Designing a minibinder for an IS110 family transposase

How does a small helical protein cover a surface where greasy side chains lie among charged ones? Burying hydrocarbon is favorable, but burying a charge without a partner is costly. This site, on an IS116/IS110/IS902 family transposase from Actinomycetota, mixes leucine, valine and isoleucine with arginine, lysine and histidine.

Target sequence: MAESSTTLTELHGIGDLLAAKILTRTAGVGRFRSEAAFASYCGVAPLEVSSGDVKRHRLSRAGDRQLNSALHVMAITQIRHPTPGQAYYQRKRAEGKGHKEALRCLKRRLADVVYRTMLRDRDPSLIAPA

Starting 87-residue binder: MSKKEFKERQYRWYKKAKKIFEKNKGLSLEDTVELILKLANKGNEDNWFIAMYLLLLFQQAKSEQGASEEEQDKFEELMEYLVEIKV

A model of the two together, with the target as the first chain:
């Protein structure tokens, strides 16, 4: 019963299936130097989202398409329900971003949340909740 | 939907997706895409999420079989399309 190795399932949109997939595809959060490194691995790095036309980065063989897809499912679950992700998404749309760009912004934010959650699970004294 | 409610529904969605996957895991990429779309287009949230989890299962399986970059791009394209289906 004491499955205290992860609190990912406490995040909106992540059940046991997605939590397991995220942990497996991450293969240890410690291998990433920063939130930005993790976001790049997930294919949601901010480099091409600064203005109107968004250019997608192709995931290299170093990135992980399955992790990107897991974040996609998490993001969509959040925007379809009254969650913090829905509020964030709606704010991005009000700023003039299209659906796809707003969704990508949300996926990046969720990648950061997921990264911090995994770090906190490994060592609770390292990172306070955002 | 509450976090507890989502976890319970996610389990049921995943079980159904896994049954469908096991019966169909030999399909070509084209037939796999058609299967997922047929399910998602049934017009309710449960079938839409079952289709999403089925996509994740096939994506994983095809990747383990050495899917080309083009095949992997198709799963990303399918995911983006499914987001636009109304439920």
């Amino acid at each position: 019963m004491a499955e205290s190795s992860t609190t990912l399932t406490e995040l909106h949109g992540i059940g046991d299936l997605l939590a397991a997939k995220i942990l497996t595809r991450t293969a240890g959060v410690g291998r990433f130097r920063s939130e930005a490194a993790f976001a790049s691995y997930c294919g949601v790095a901010p480099l091409e989202v600064s203005s109107g036309d968004v250019k997608r980065h192709r995931l290299s063989r170093a990135g992980d398409r399955q992790l990107n897809s897991a974040l996609h499912v998490m993001a969509i679950t959040q925007i379809r329900h009254p969650t913090p992700g829905q509020a964030y998404y709606q704010r991005k749309r009000a700023e003039g971003k299209g659906h796809k760009e707003a969704l990508r912004c949300l996926k990046r934010r969720l990648a950061d949340v997921v990264y911090r959650t995994m770090l906190r699970d490994r060592d609770p004294s390292l990172i306070a909740p955002a | 939907m509450s976090k507890k409610e989502f976890k319970e529904r996610q389990y049921r969605w995943y079980k159904k997706a896994k049954k469908i996957f096991e019966k169909n895991k030999g399909l070509s990429l084209e037939d796999t895409v058609e299967l997922i779309l047929k399910l998602a287009n049934k017009g309710n949230e449960d079938n839409w999420f079952i289709a999403m989890y089925l996509l994740l299962l096939f994506q994983q399986a095809k990747s383990e079989q050495g899917a080309s970059e083009e095949e992997q791009d198709k799963f990303e394209e399918l995911m983006e399309y499914l987001v636009e289906i109304k439920v």

All structures and binding changes here come from computation, not laboratory measurement. Each variant is built on, and compared with, the best design so far.

The first variant, F6H/L56E, changes the binder's Phe6 in helix 1, which touches target Gly13, Ile14 and Thr77, and Leu56 in helix 3, which touches target Ser69 and Val73. Predicted affinity falls sharply, and the binder cannot be placed reliably. Making hydrophobic contacts polar is the likely cost, though either mutation could be responsible.

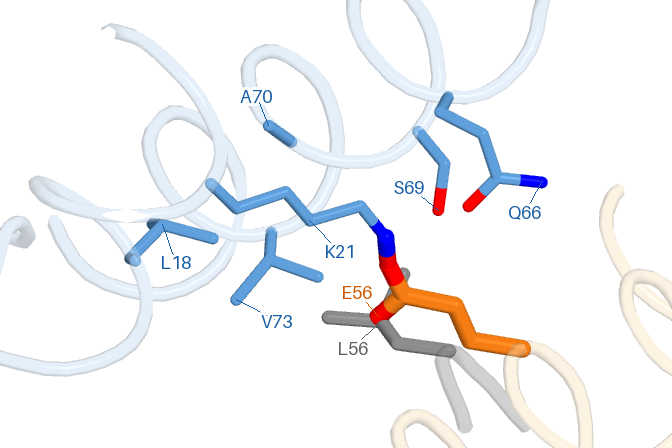
L56E near target Leu18, Ser69 and Val73, with the old side chain gray, the new one orange and target residues blue. Only one of the repeated predictions is pictured each time, with dashes for its possible hydrogen bonds; some don't hold up in repeat predictions, and the text doesn't count them.

E45Y/E69Y replaces binder glutamates that graze target His81 and form a salt bridge with target Arg65, respectively. The predicted loss is large. No dependable binding arrangement emerges, so the cause is uncertain, though removing negative charge near a basic surface may contribute.

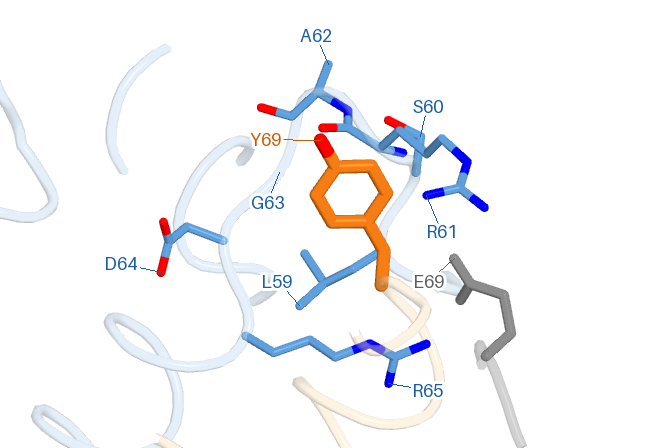
E69Y laid onto the earlier design's pose, near target Arg61 and Arg65.

In K3R/E69Q, the binder's Lys3 starts out against target His12, hydrogen bonded to the backbone of target Glu10, while Glu69 pairs with target Arg65. The modelled interface deteriorates. Arginine keeps the hydrogen bond, but glutamine only brushes Arg65, making the missing salt bridge a plausible cause.

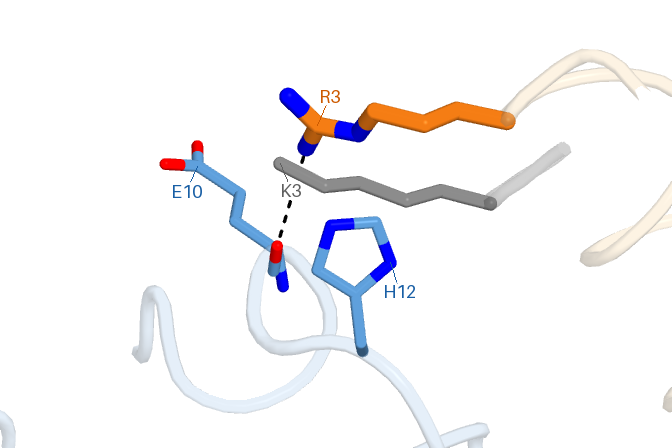
K3R beside target Glu10 and His12.

M79Q/L82F alters binder helix 4, where Met79 lies against target Ser69, His72 and Val73, and Leu82 has no lasting partner. Predicted affinity falls. Glutamine hydrogen bonds to Ser69 but leaves Val73, and phenylalanine scarcely reaches target Ile76, suggesting a poor trade for the lost hydrophobic contact.

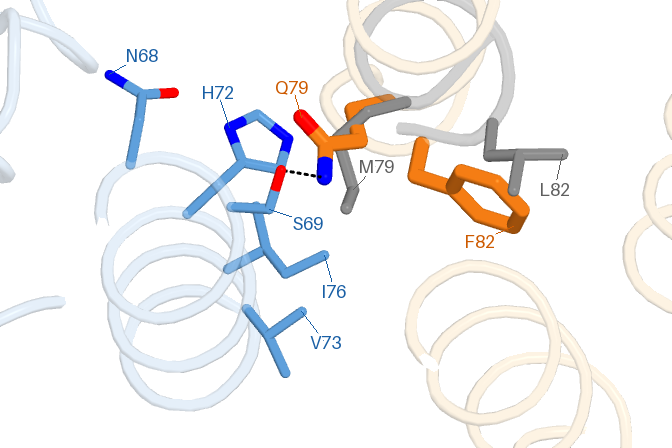
M79Q/L82F near target Ser69, His72, Val73 and Ile76.

Q72R/E76F changes helix 4 residues that hold target Arg65 through a hydrogen bond and a salt bridge, respectively. The result is a large predicted loss. The new arginine puts positive charge beside Arg65, while phenylalanine meets target Asn68 instead. Repulsion and the broken pairing probably both matter.

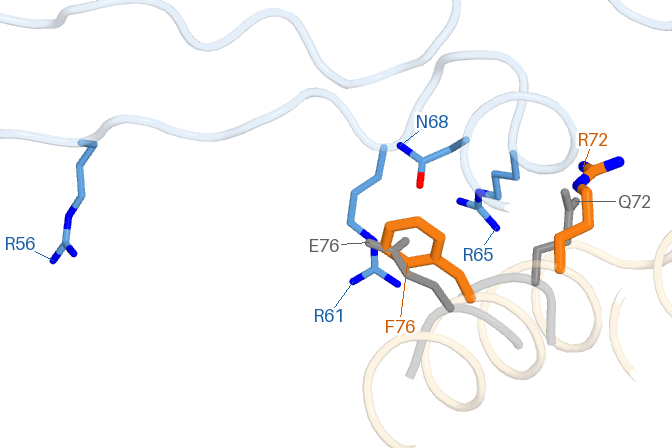
Q72R/E76F near target Arg65 and Asn68.

K19E/V83G combines a helix 1 position lacking any regular target contact with the binder's Val83, which rests among target His72, Ile76, His99 and Leu103. Predicted affinity rises, and both mutations are carried forward. The glutamate finds no partner and glycine only skims the target, but binder Gln10 and Phe49 gain contacts. Perhaps less bulk lets the binder settle differently, or the more negative charge helps.

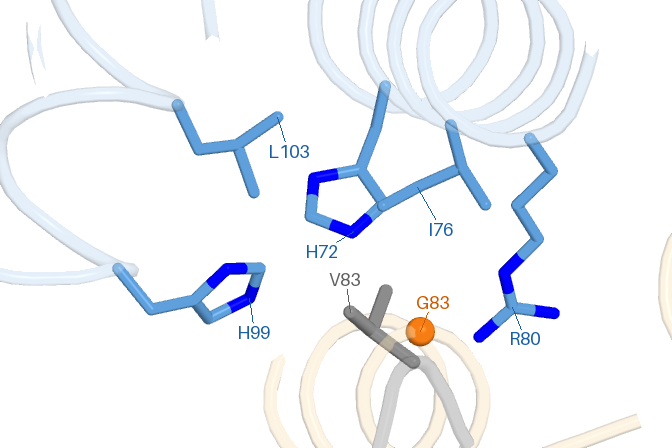
V83G among target His72, Ile76, His99 and Leu103.

Next, K3I/F49L replaces the lysine bonded to target Glu10's backbone and the helix 3 phenylalanine against target Thr77 and His81. The modelled interface deteriorates. Isoleucine stays in contact but loses the hydrogen bond, and the smaller leucine hardly reaches Thr77. Either change could account for the result.

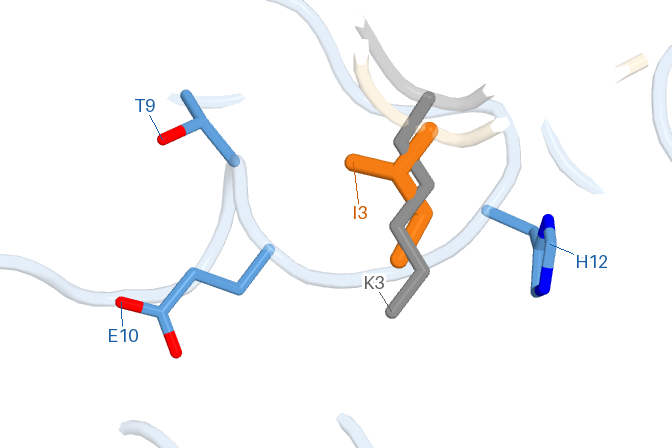
K3I beside target Thr9, Glu10 and His12.

Q10I/V87N changes binder Gln10, which touches target Gly15 and hydrogen bonds to the Asp16 backbone, and the terminal valine, which grazes target Arg80. This brings a predicted gain, and both mutations stay. Isoleucine lies against target Gly13, asparagine remains marginal, and binder Glu45 gains a salt bridge with Arg80. A hydrophobic side chain may suit the exposed backbone of this target loop.

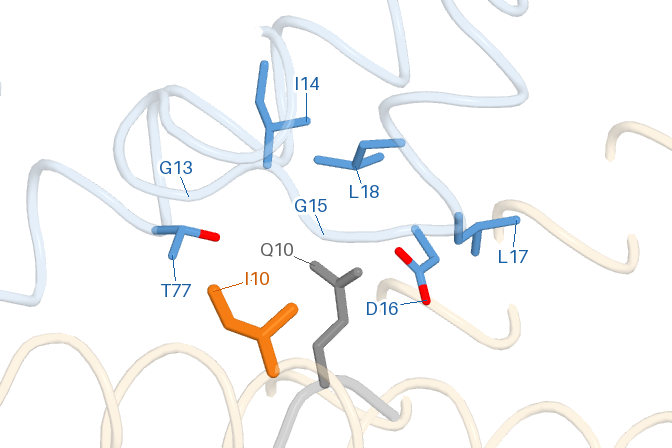
Q10I near target Gly13, Gly15 and Asp16.

In Q60E/M79T, the original glutamine hydrogen bonds to target Lys21 and touches Gln66, while the methionine contacts target His72 and Val73. Predicted affinity falls. Glutamate makes a salt bridge with Lys21, but threonine loses Val73, as glutamine did at this position. The shared loss suggests that methionine's hydrophobic reach matters.

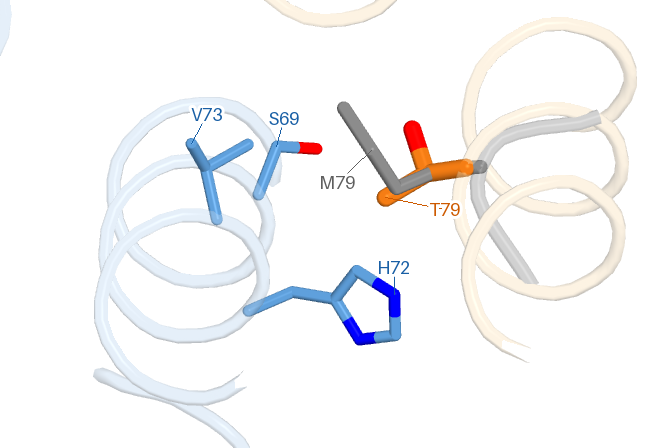
M79T beside target Ser69, His72 and Val73.

L56Y/S63T acts on helix 3, where the leucine nestles among target Leu17, Lys21, Ser69 and Val73, and the serine brushes target Gln66. The modelled interface deteriorates badly. Threonine meets Gln66, and tyrosine trades Leu17 and Lys21 for target Leu18 and Ala70. Binder Tyr53 and Leu57 also lose Leu17, so the ring may be too bulky here.

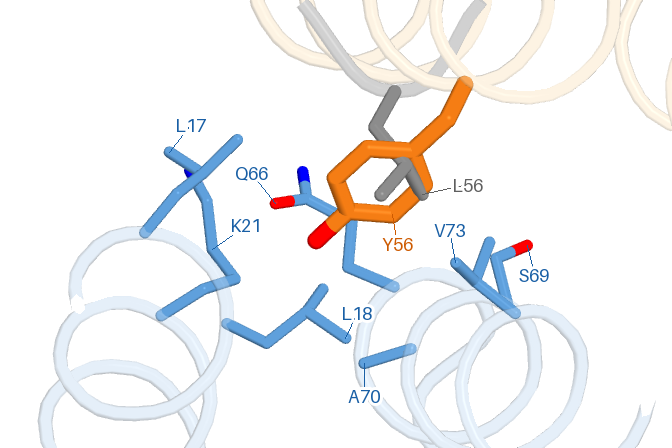
L56Y among target Leu17, Leu18, Ala70 and Val73.

F49K/E80D replaces a ring now surrounded by target Ile76, Thr77, Arg80 and His81, plus a glutamate at the fringe of target His72. A large predicted loss follows. Lysine retains only Thr77, while aspartate stays peripheral. Exchanging a broad hydrophobic face for positive charge near Arg80 is the likelier problem.

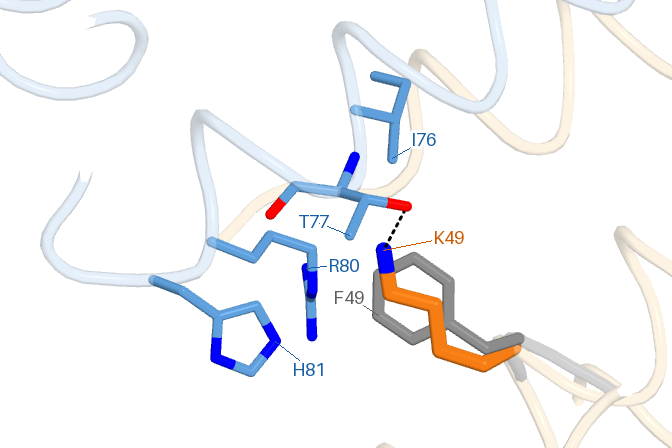
F49K near target Ile76, Thr77, Arg80 and His81.

With F6L/S63E, the outgoing phenylalanine touches target Thr77 and His81, and the serine makes only glancing contact with target Gln66. Predicted affinity rises, making this the best design so far. Leucine keeps the ring's partners, while glutamate forms a salt bridge with target Arg25 and a hydrogen bond with Gln66. Those polar links offer a likely explanation, although neither mutation is tested alone.

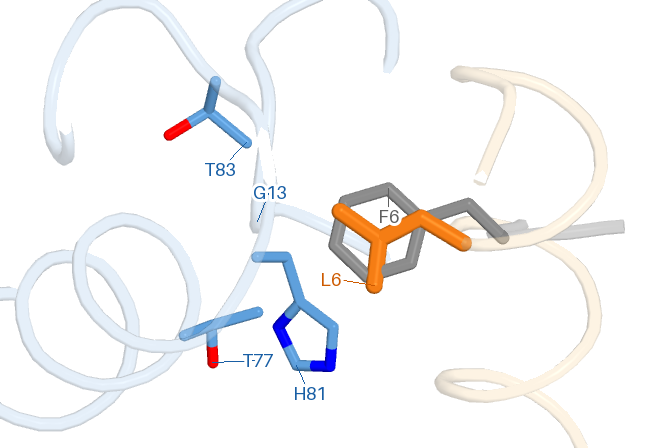
F6L near target Gly13, Thr77 and His81.

E63R/K86L swaps that glutamate, paired with target Arg25 and Gln66, and a tail lysine whose backbone hydrogen bonds to target Arg80. The outcome is a predicted loss. Arginine gives up the salt bridge and scarcely meets Gln66, while leucine rests against Arg80 without the hydrogen bond. This fits a preference for negative charge at binder position 63.

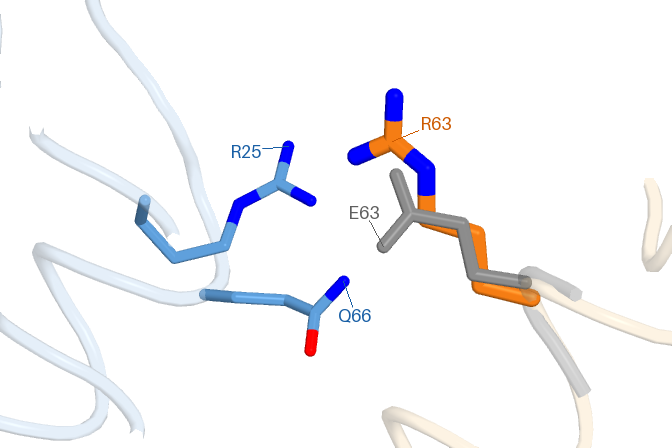
E63R beside target Arg25 and Gln66.

M1V/E84M changes the binder's first residue, which lies against target His81 and Pro82, and a helix 4 glutamate that pairs with target Lys100. Predicted affinity falls steeply. The binder adopts a different pose, with valine disengaged and the new methionine at target Gly15 and Leu17. The original residues may help set its orientation.

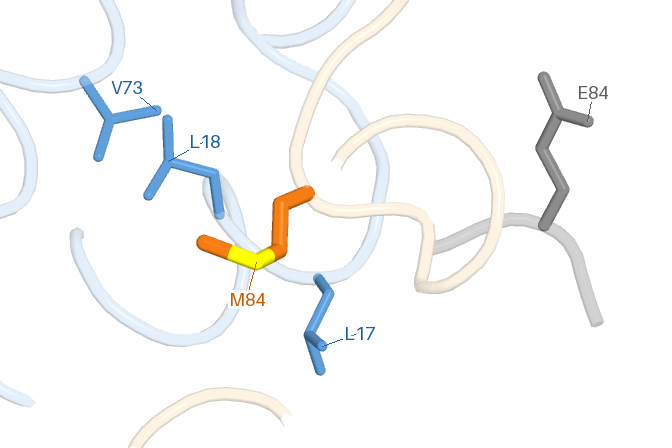
E84M near target Leu17, Leu18 and Val73, with the old binder laid onto the new pose.

E69F/E80S replaces helix 4 glutamates that, by this stage, only graze target Arg65 and His72, respectively. Predicted affinity is essentially unchanged, and the variant is set aside. The replacements are just as loosely engaged, suggesting that these positions contribute little in the current design.

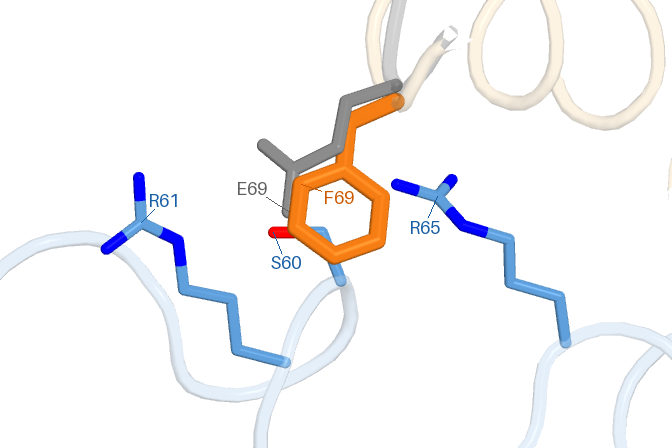
E69F near target Ser60, Arg61 and Arg65.

K3Y/E77S changes the lysine at target Glu10 and His12, along with a helix 4 glutamate that brushes target Arg58. The modelled interface holds about level, and neither mutation is kept. Serine has no lasting contact, while tyrosine preserves both the backbone hydrogen bond and the His12 contact, which may explain why it is tolerated.

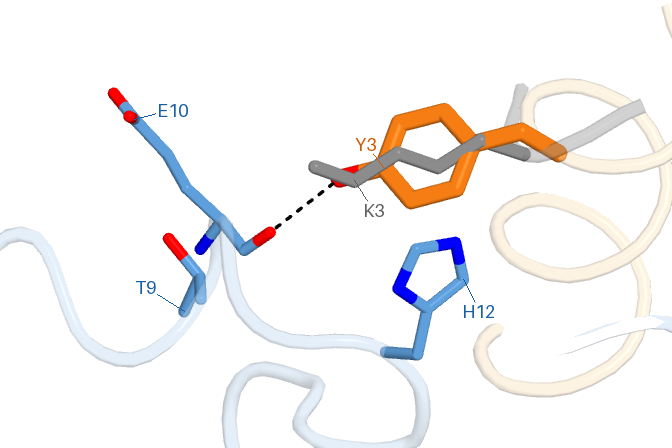
K3Y beside target Thr9, Glu10 and His12.

The best design overall carries F6L/Q10I/K19E/S63E/V83G/V87N, with a confidently modelled interface and a large predicted gain over the start.

Final sequence: MSKKELKERIYRWYKKAKEIFEKNKGLSLEDTVELILKLANKGNEDNWFIAMYLLLLFQQAKEEQGASEEEQDKFEELMEYLGEIKN

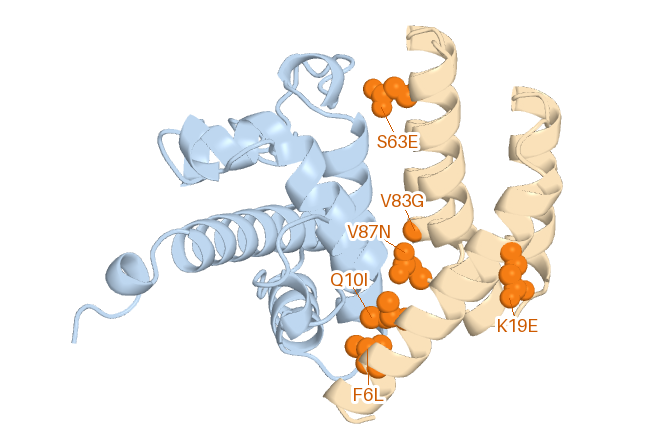
The final complex, with the target pale blue, the binder pale orange and side chains that differ from the start as orange spheres.

For this target, the predictions favor a hydrophobic center with a polar, largely acidic rim. Binder Trp48, Phe49, Met52, Tyr53, Leu56 and Met79 cover the surface around target Leu17, Val73, Ile76 and Thr77, joined by the binder's aliphatic Leu6 and Ile10. Position 49 appears to need a ring, 56 a medium-sized hydrophobic residue and 79 a long one, while glycine suffices at 83.

Around the rim, the models favor binder Glu63 facing target Arg25, binder Gln72, Asp73 and Glu76 around target Arg65, binder Glu84 beside target Lys100, and a hydrogen bond donor at binder position 3. Because mutations come in pairs, these individual preferences remain inferences. The predictions argue against making the center polar, crowding position 56, or pointing positive charge at the target's arginines.